The starting design was an antibody Fv that sat against a response regulator from Paenibacillus, with its light chain along a target helix and its heavy chain over the neighboring strand and a second helix.

Target: MIKAYLLDANERDIKHLAQLLGLIGGISVIGKSTHPFDVIKSVGLLQPDVLFLDVQLPGMQGLIVAEQVREQYPAVQIVVVTESKNYALWAFDQQMVDYVLKPFDQVRLKQAMQRLRARLSIKGS

Starting design: VH: QVQLVQSGAEVKKPGASVKVSCKASGYTFTFWEINWMRQAPGQGLEWMGWIDPVNGRTTYADKFQGRVTFTLDTSISTAYMELSRLRSDDTAVYYCAREDLEKAQGTFAYWGQGTLVTVSS VL: DVVMTQSPLSLPVTLGQPASISCRSSQSLLSYGGFNPLHWYLQKPGQSPQLLIYLASNRYSGVPDRFSGSGSGTDFTLKISRVEAEDVGVYYCMQDFGDPDTFGQGTKLEIK

Computed backbone of the complex, before any changes:
């Protein structure tokens, strides 16, 4: 039901997240990318409900993409999934759904999914 | 339904190149990477790499780096694999494949029918 | 590279009897999410591979329940509870935990 797009420079991290989201259920991964190039176009075409984003992309491109998605597609929610603690205040200021530190298990990801569902329910009203 | 239809069998001489096509249907071509595998006669499967149709980025297995090129024609939903400087041990069936994120958690669930490439003098 | 080793390489089975195929990886495939990115394929004679089991133990859509997968870490097993004629072919395990993706060498199942 929930449609997700995944952005992470690490292909194995994308695969791991997609596999874990599939095991949790209630969410369908409809696209993914290892590079921020064309992510704005892909989000526009695919119209996901949520972007899962690792901000540790080269040249601050993760932060830039997140801010562009917020500006151009404000209905798309963003969950940060990253190994860096350095961007938590930025994520709070940007009103991200959650900030998930790698490595994470199903319990942590289910918590993020609960926050996501709450946010999408409010947006749909 | 997702379908991957490959070009027909080819016979090549050593030193030549071959280009195998993989035409996709039943889904939005630009949303899914295409992976390439091969299988020598009587042997197991070997992953060759993949291409992202959104941005054209490629990853090649180390064994094939420098000899293989993946390309696309998005206007006809077709991926291509070109292998150069062919040797007799490149004789194999070549497959394109796509993952199924929803039903198989990103595992290769959709395969082309295979293209036999024979390299002989 | 993660090396996948299958046993046996040739498996003659009497029709209607169970079959078991082992797959070992050179390193643990157990993800910190608690699952194993280990998959099983069947390649029937003259056909392309078809997915049977994903993430060690999950049957893909349309796969009969006589097929089951188990294992964790480095040791994995595919079981067929009652072999049918249509089960003839080469079985492969495959991992997508490590880079690059790698396949086992295959197990040829035949009716004897």
């Amino acid at each position: 039901m929930i449609k997700a797009y995944l952005l992470d420079a690490n292909e194995r991290d994308i695969k791991h997240l997609a596999q874990l989201l599939g095991l949790i259920g209630g969410i369908s991964v409809i696209g993914k990318s290892t590079h921020p190039f064309d992510v704005i176009k892909s989000v526009g075409l695919l119209q996901p409900d949520v972007l899962f984003l690792d901000v540790q992309l080269p040249g601050m491109q993760g932060l830039i993409v997140a801010e562009q998605v917020r500006e151009q597609y404000p209905a798309v929610q963003i969950v940060v999934v990253t190994e860096s603690k350095n961007y938590a205040l930025w994520a709070f200021d940007q009103q991200m759904v959650d900030y998930v530190l790698k490595p994470f298990d199903q319990v942590r990801l289910k918590q993020a999914m609960q926050r996501l569902r709450a946010r999408l329910s409010i947006k749909g009203s | 339904q997702v379908q991957l239809v490959q070009s027909g069998a080819e016979v090549k001489k050593p030193g030549a190149s071959v280009k195998v096509s993989c035409k996709a249907s039943g889904y939005t071509f630009t949303f899914w990477e295409i992976n390439w595998m091969r299988q020598a006669p009587g042997q197991g499967l070997e992953w060759m790499g993949w291409i992202d149709p959104v941005n054209g980025r490629t990853t090649y297995a180390d064994k094939f780096q420098g000899r293989v090129t993946f390309t696309l024609d998005t206007s006809i939903s077709t991926a291509y694999m070109e292998l150069s400087r062919l040797r007799s041990d490149d004789t194999a069936v070549y497959y394109c494949a796509r993952e199924d994120l929803e039903k198989a958690q990103g595992t290769f669930a959709y395969w082309g029918q295979g293209t036999l490439v024979t390299v002989s003098s | 590279d993660v090396v996948m080793t299958q046993s046996p390489l040739s498996l003659p089975v009497t029709l209607g009897q169970p079959a078991s195929i082992s797959c070992r990886s050179s390193q643990s495939l157990l993800s910190y999410g608690g699952f194993n990115p280990l998959h099983w394929y069947l390649q029937k004679p003259g056909q392309s591979p078809q997915l049977l089991i994903y993430l060690a133990s999950n049957r893909y859509s349309g796969v009969p329940d006589r097929f089951s997968g188990s294992g964790s870490g480095t040791d994995f097993t595919l079981k067929i509870s009652r072999v049918e004629a249509e089960d003839v072919g080469v079985y492969y395990c495959m991992q997508d935990f490590g880079d690059p993706d790698t396949f086992g060498q295959g197990t040829k199942l035949e009716i004897k």

All structures and binding effects here came from computation rather than experiment. Numbering is sequential along each chain, not by an antibody scheme. Antibody residues are marked heavy or light, and unmarked residues belong to the target.

Light Tyr32 and light Phe35 lay against His16, while aspartates in CDR-L3 paired with Arg12 and Lys15. Two heavy-chain glutamates met Lys32, and heavy Phe31 rested on Leu45 and Leu46. This design was the first reference, the running best against which a variant was compared.

The first variant combined heavy E33Y/R57N with light F35Y. Heavy Glu33 had formed a salt bridge with Lys32, heavy Arg57 had leaned on His35, and light Phe35 had covered His16, Gln19, Leu20 and Leu23. Computed binding went down sharply. No reliable pose emerged, and this variant alone could not show which mutation was responsible.

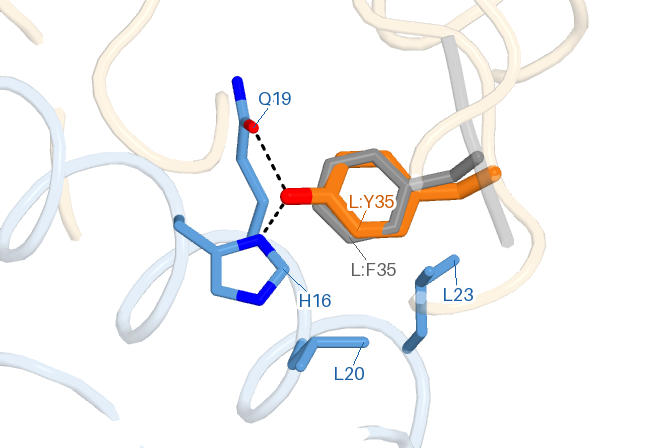
Light F35Y beside His16, Gln19, Leu20 and Leu23, with the old side chain gray, the new one orange and target residues blue. These views use one predicted model apiece and draw its polar contacts as dashes; the discussion ignores those that don't recur across predictions.

Light F97I replaced a ring that only grazed Arg12. The variant scored level with the reference and was not kept. The isoleucine brushed Arg12 and His16, and heavy Leu101 picked up contacts with Gly31 and Lys32. Exchanging one peripheral hydrophobic side chain for another apparently mattered little here.

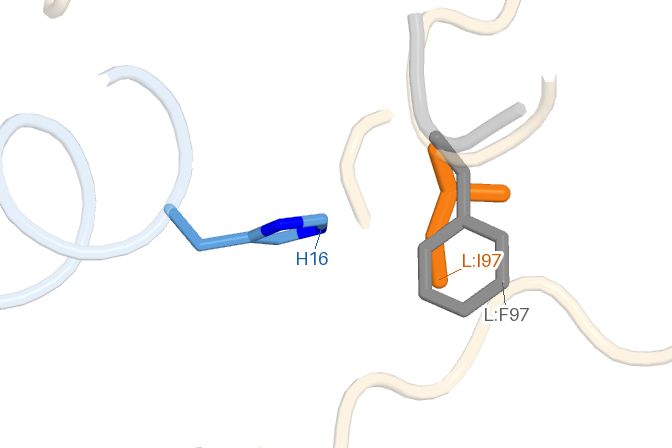
Light F97I next to His16.

Heavy F31Y/E102L came with light G33K. Heavy Phe31 had rested on Leu45 and Leu46, heavy Glu102 had just reached Ser28, and light Gly33 had skimmed His16, Leu20 and Phe104 through Gln106. Predicted affinity fell steeply, and the antibody could not be placed with confidence. A lysine may have been too large for the glycine's space, though either heavy mutation could also have contributed.

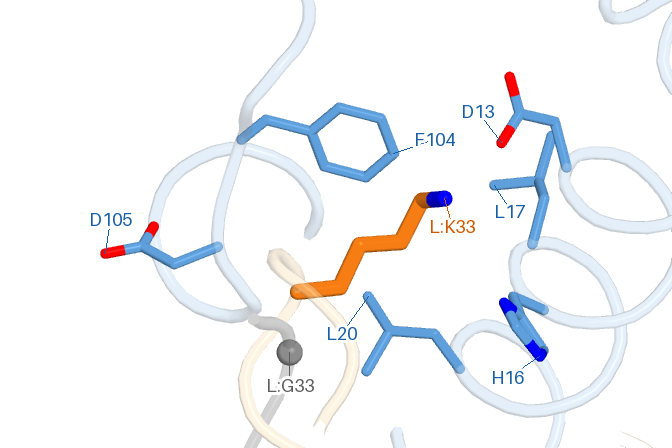
Light G33K among Asp13, His16, Leu17, Leu20, Phe104 and Asp105.

Heavy F31W and light Y32F altered two aromatics, the first lying on Leu45 and Leu46 and the second on His16, Pro103 and Phe104. The pair was computed to be strongly unfavorable. Without a dependable pose, the effect of tryptophan's bulk could not be separated from that of the missing tyrosine hydroxyl.

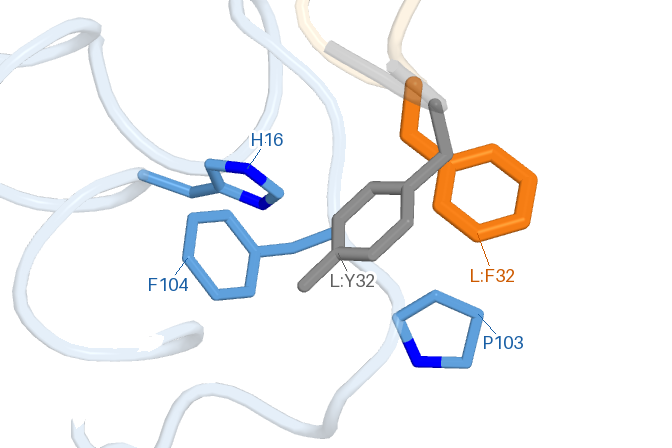
Light Y32F with His16, Pro103 and Phe104.

Heavy E33Y was then made alone, removing one of the two salt bridges to Lys32. It scored above the reference and took its place. The tyrosine lay against Lys32 and hydrogen-bonded to its backbone. A lysine offers a hydrocarbon stem as well as a charge, and with heavy Glu99 already pairing with that charge, a ring probably added more than a second carboxylate had.

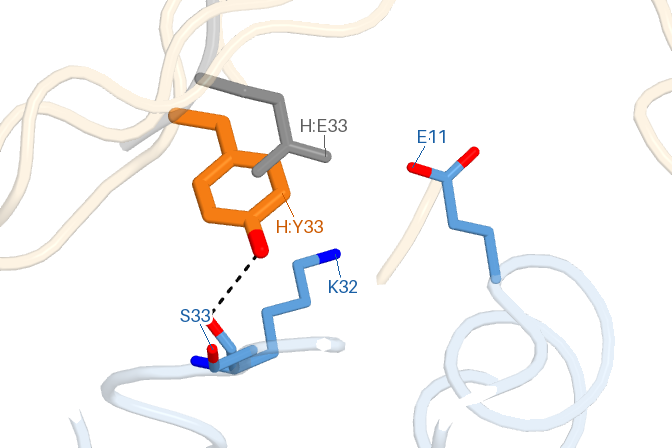
Heavy E33Y near Glu11, Lys32 and Ser33.

On this background, light D96S changed an aspartate that had a salt bridge with Lys15, a hydrogen bond to Gln19 and a backbone hydrogen bond to Arg12. The mutation was predicted to impair binding severely and left no trustworthy pose. Serine is shorter and neutral, so the loss of the Lys15 pairing was a plausible cause, at least in these surroundings.

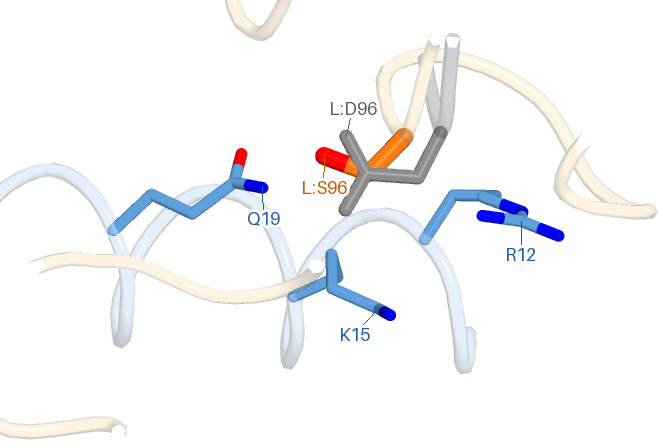
Light D96S laid onto the reference pose, with Arg12, Lys15 and Gln19.

Heavy E99L exchanged the glutamate paired with Lys32 for a hydrophobic residue. This variant scored far below the reference, with no well-defined binding mode. Lys32 had presumably lost its remaining charged partner on the antibody, and an unpaired charge is costly to bury.

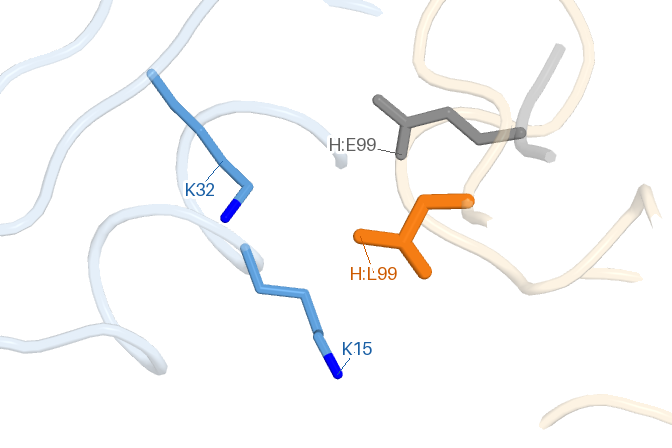
Heavy E99L with Lys15 and Lys32.

Light F35Y, now on its own, added a hydroxyl to the ring covering His16, Gln19, Leu20 and Leu23. Computed binding went down a long way, and the pose became uncertain. The leucine patch may have offered neither room nor a partner for a polar tip. This mutation could therefore have been enough to spoil the first variant.

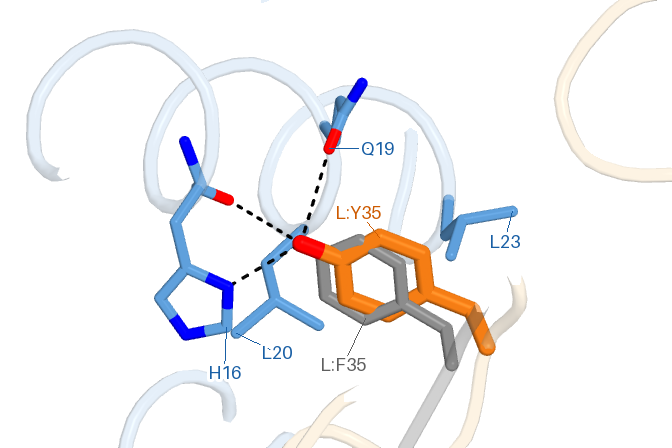
Light F35Y against His16, Gln19, Leu20 and Leu23.

Next, heavy R57Q was joined with light L55Y/G98E. In the reference, heavy Arg57 touched His35 and formed a salt bridge with Asp38, light Leu55 lay on Gln19 and Leu23, and light Gly98 made a backbone hydrogen bond to Arg12. Predicted affinity fell by a wide margin. No convincing complex was obtained, so a lost charge pair, crowding at the helix and strain in CDR-L3 all remained possible causes.

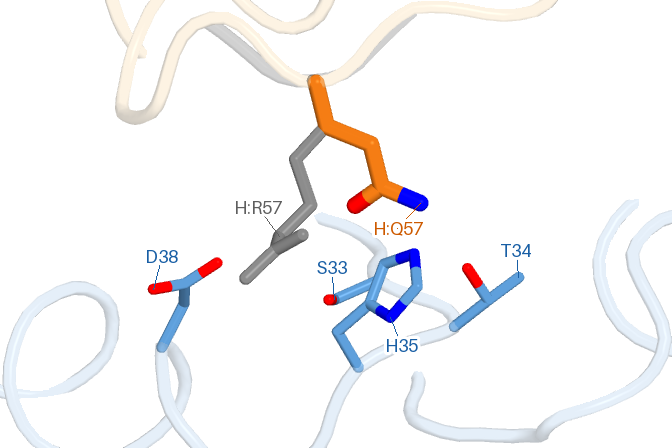
Heavy R57Q laid onto the reference pose, near Ser33, Thr34, His35 and Asp38.

Light F35L put a smaller aliphatic side chain in place of the ring on His16, Gln19, Leu20 and Leu23. It was computed to be highly unfavorable. Leucine kept the other three partners but missed His16. Light Ser31 now pressed against that histidine, and heavy Asn55 lost contact with Asp38. Taken with the tyrosine result, this suggested that the site needed both the reach of phenylalanine and its nonpolar edge.

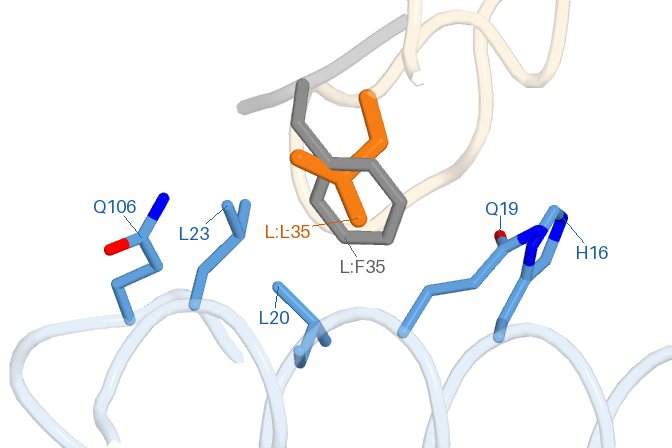
Light F35L with His16, Gln19, Leu20, Leu23 and Gln106.

Heavy L101S was combined with light D96S/F97I. Heavy Leu101 and light Phe97 had made only glancing contact with Ser28 and Arg12, respectively, whereas light Asp96 had engaged Arg12, Lys15 and Gln19. Predicted affinity rose, and all three mutations entered the reference.

Heavy Ser101 made a backbone hydrogen bond to Ser28, light Ser96 kept a hydrogen bond to Gln19, and light Ile97 settled against Arg12. Elsewhere, heavy Trp32 bonded to the Val29 backbone and heavy Phe31 reached Lys3 and Ile30. Heavy Asn55, heavy Gln105 and light Gly98 gave up contacts with Asp38, Gly22 and Arg12, respectively. The interface seemed to have shifted toward the strand, perhaps making the light Asp96 salt bridge dispensable. Light D96S had been harmful alone and light F97I neutral, so context mattered, but heavy L101S was never tested separately.

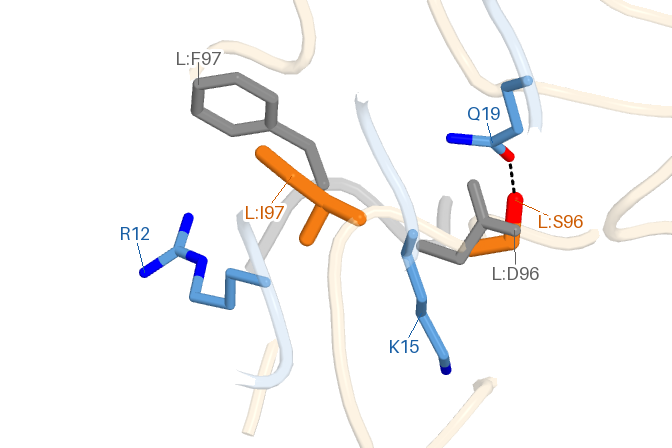
Light D96S/F97I beside Arg12, Lys15 and Gln19.

Heavy T30L and light S31Q followed. The threonine had lain at the fringe of Ile30 and Leu46, and the serine had hydrogen-bonded to His16. Computed binding went up, making this the new reference. Heavy Leu30 remained peripheral, while light Gln31 lay against His16. Two backbone hydrogen bonds appeared, from light Tyr32 to His16 and from light Gly33 to Gln106. Better seating of CDR-L1 was a likely contribution, although neither mutation was isolated.

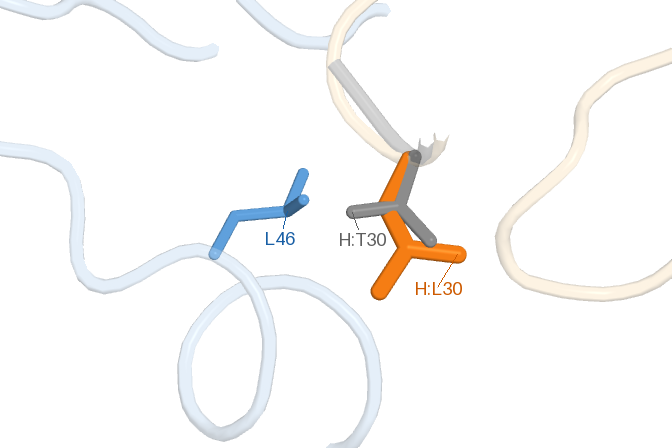
Heavy T30L near Leu46.

Heavy Q105A was paired with light I97F/G98S. Heavy Gln105 had rested on Val29 and hydrogen-bonded to the backbone of Ile27 and Val29. Light Ile97 had lain on Arg12, and light Gly98 had grazed Glu11, Arg12 and Lys15. The set was predicted to impair binding greatly. The alanine touched Ala18 instead of the strand, the phenylalanine still met Arg12, and the serine scarcely reached Lys15. Light Gly33 lost its bond to Gln106, and light Phe35 and light Pro37 came away from Gln19. Losing the glutamine's hold on the strand may have loosened the interface, but the light mutations could have shared the blame.

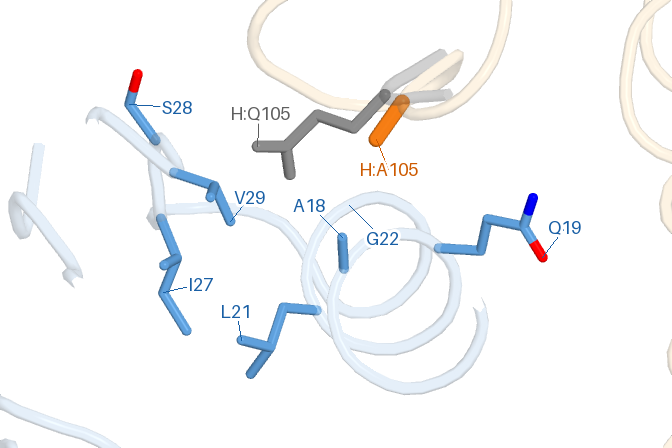
Heavy Q105A among Ala18, Gln19, Gly22, Ile27, Ser28 and Val29.

Heavy L30V shortened a side chain that had only brushed Ile30 and Leu46. The variant scored below the reference. Valine actually made closer contact with Leu46, so the contacts did not explain the loss.

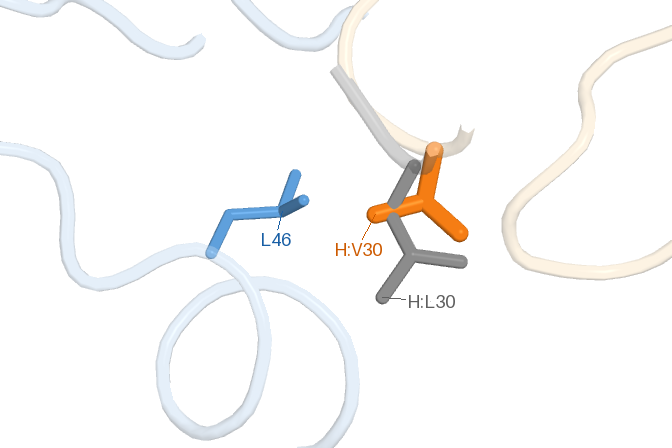
Heavy L30V beside Leu46.

Heavy F31N/Y33L replaced the phenylalanine on Ile30 and Leu46 and the tyrosine that lay on Lys32 and bonded to its backbone. Predicted affinity fell. The asparagine retained only Ile30 and the leucine hardly met Lys32, although heavy Arg57 gained packing against Asp38. The smaller side chains probably covered this surface less well, and leucine had no hydroxyl for the hydrogen bond.

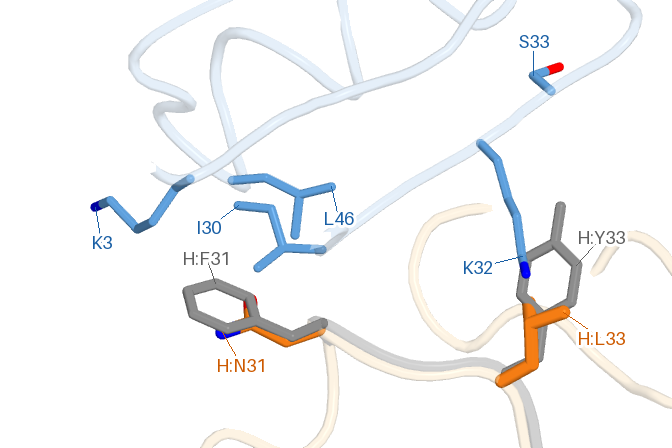
Heavy F31N/Y33L with Lys3, Ile30, Lys32, Ser33 and Leu46.

The best design overall carried heavy T30L/E33Y/L101S and light S31Q/D96S/F97I. It scored far above the start, with a confidently predicted interface.

Final design: VH: QVQLVQSGAEVKKPGASVKVSCKASGYTFLFWYINWMRQAPGQGLEWMGWIDPVNGRTTYADKFQGRVTFTLDTSISTAYMELSRLRSDDTAVYYCAREDSEKAQGTFAYWGQGTLVTVSS VL: DVVMTQSPLSLPVTLGQPASISCRSSQSLLQYGGFNPLHWYLQKPGQSPQLLIYLASNRYSGVPDRFSGSGSGTDFTLKISRVEAEDVGVYYCMQSIGDPDTFGQGTKLEIK

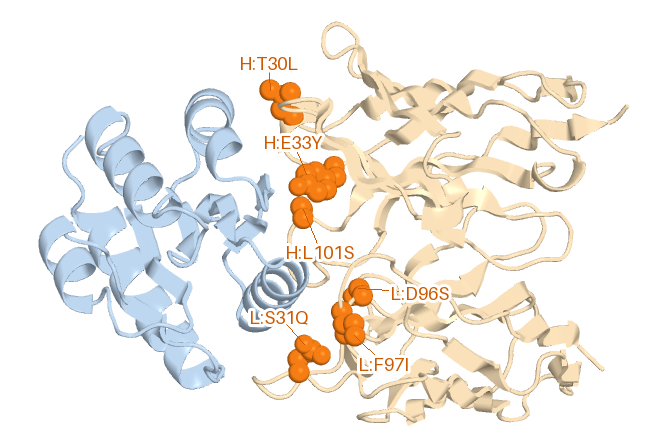
The final complex, with the target pale blue, the antibody pale orange and side chains that differ from the start as orange spheres.

On the target's helix, the predictions favored phenylalanine at light 35 over both tyrosine and leucine, flanked in the best design by light Gln31, light Tyr32 and a compact light Gly33. At Lys32, they favored one acid, heavy Glu99, together with one hydrogen-bonding aromatic, heavy Tyr33. Along the strand from Ile27 to Val29, the best-scoring design offered hydrogen bonds from heavy Trp32, heavy Ser101 and heavy Gln105. Near Leu46 it kept heavy Phe31, with leucine preferred to valine at heavy 30, and it met Lys15 with light Asp99 and light Asp101.

The predictions argued against making heavy 99 hydrophobic, changing the ring at light 35, or introducing light D96S without its companion mutations. Enlarging light Gly33, replacing heavy Phe31 or heavy Arg57, and trimming heavy Gln105 also looked risky, though these were tested only in combinations.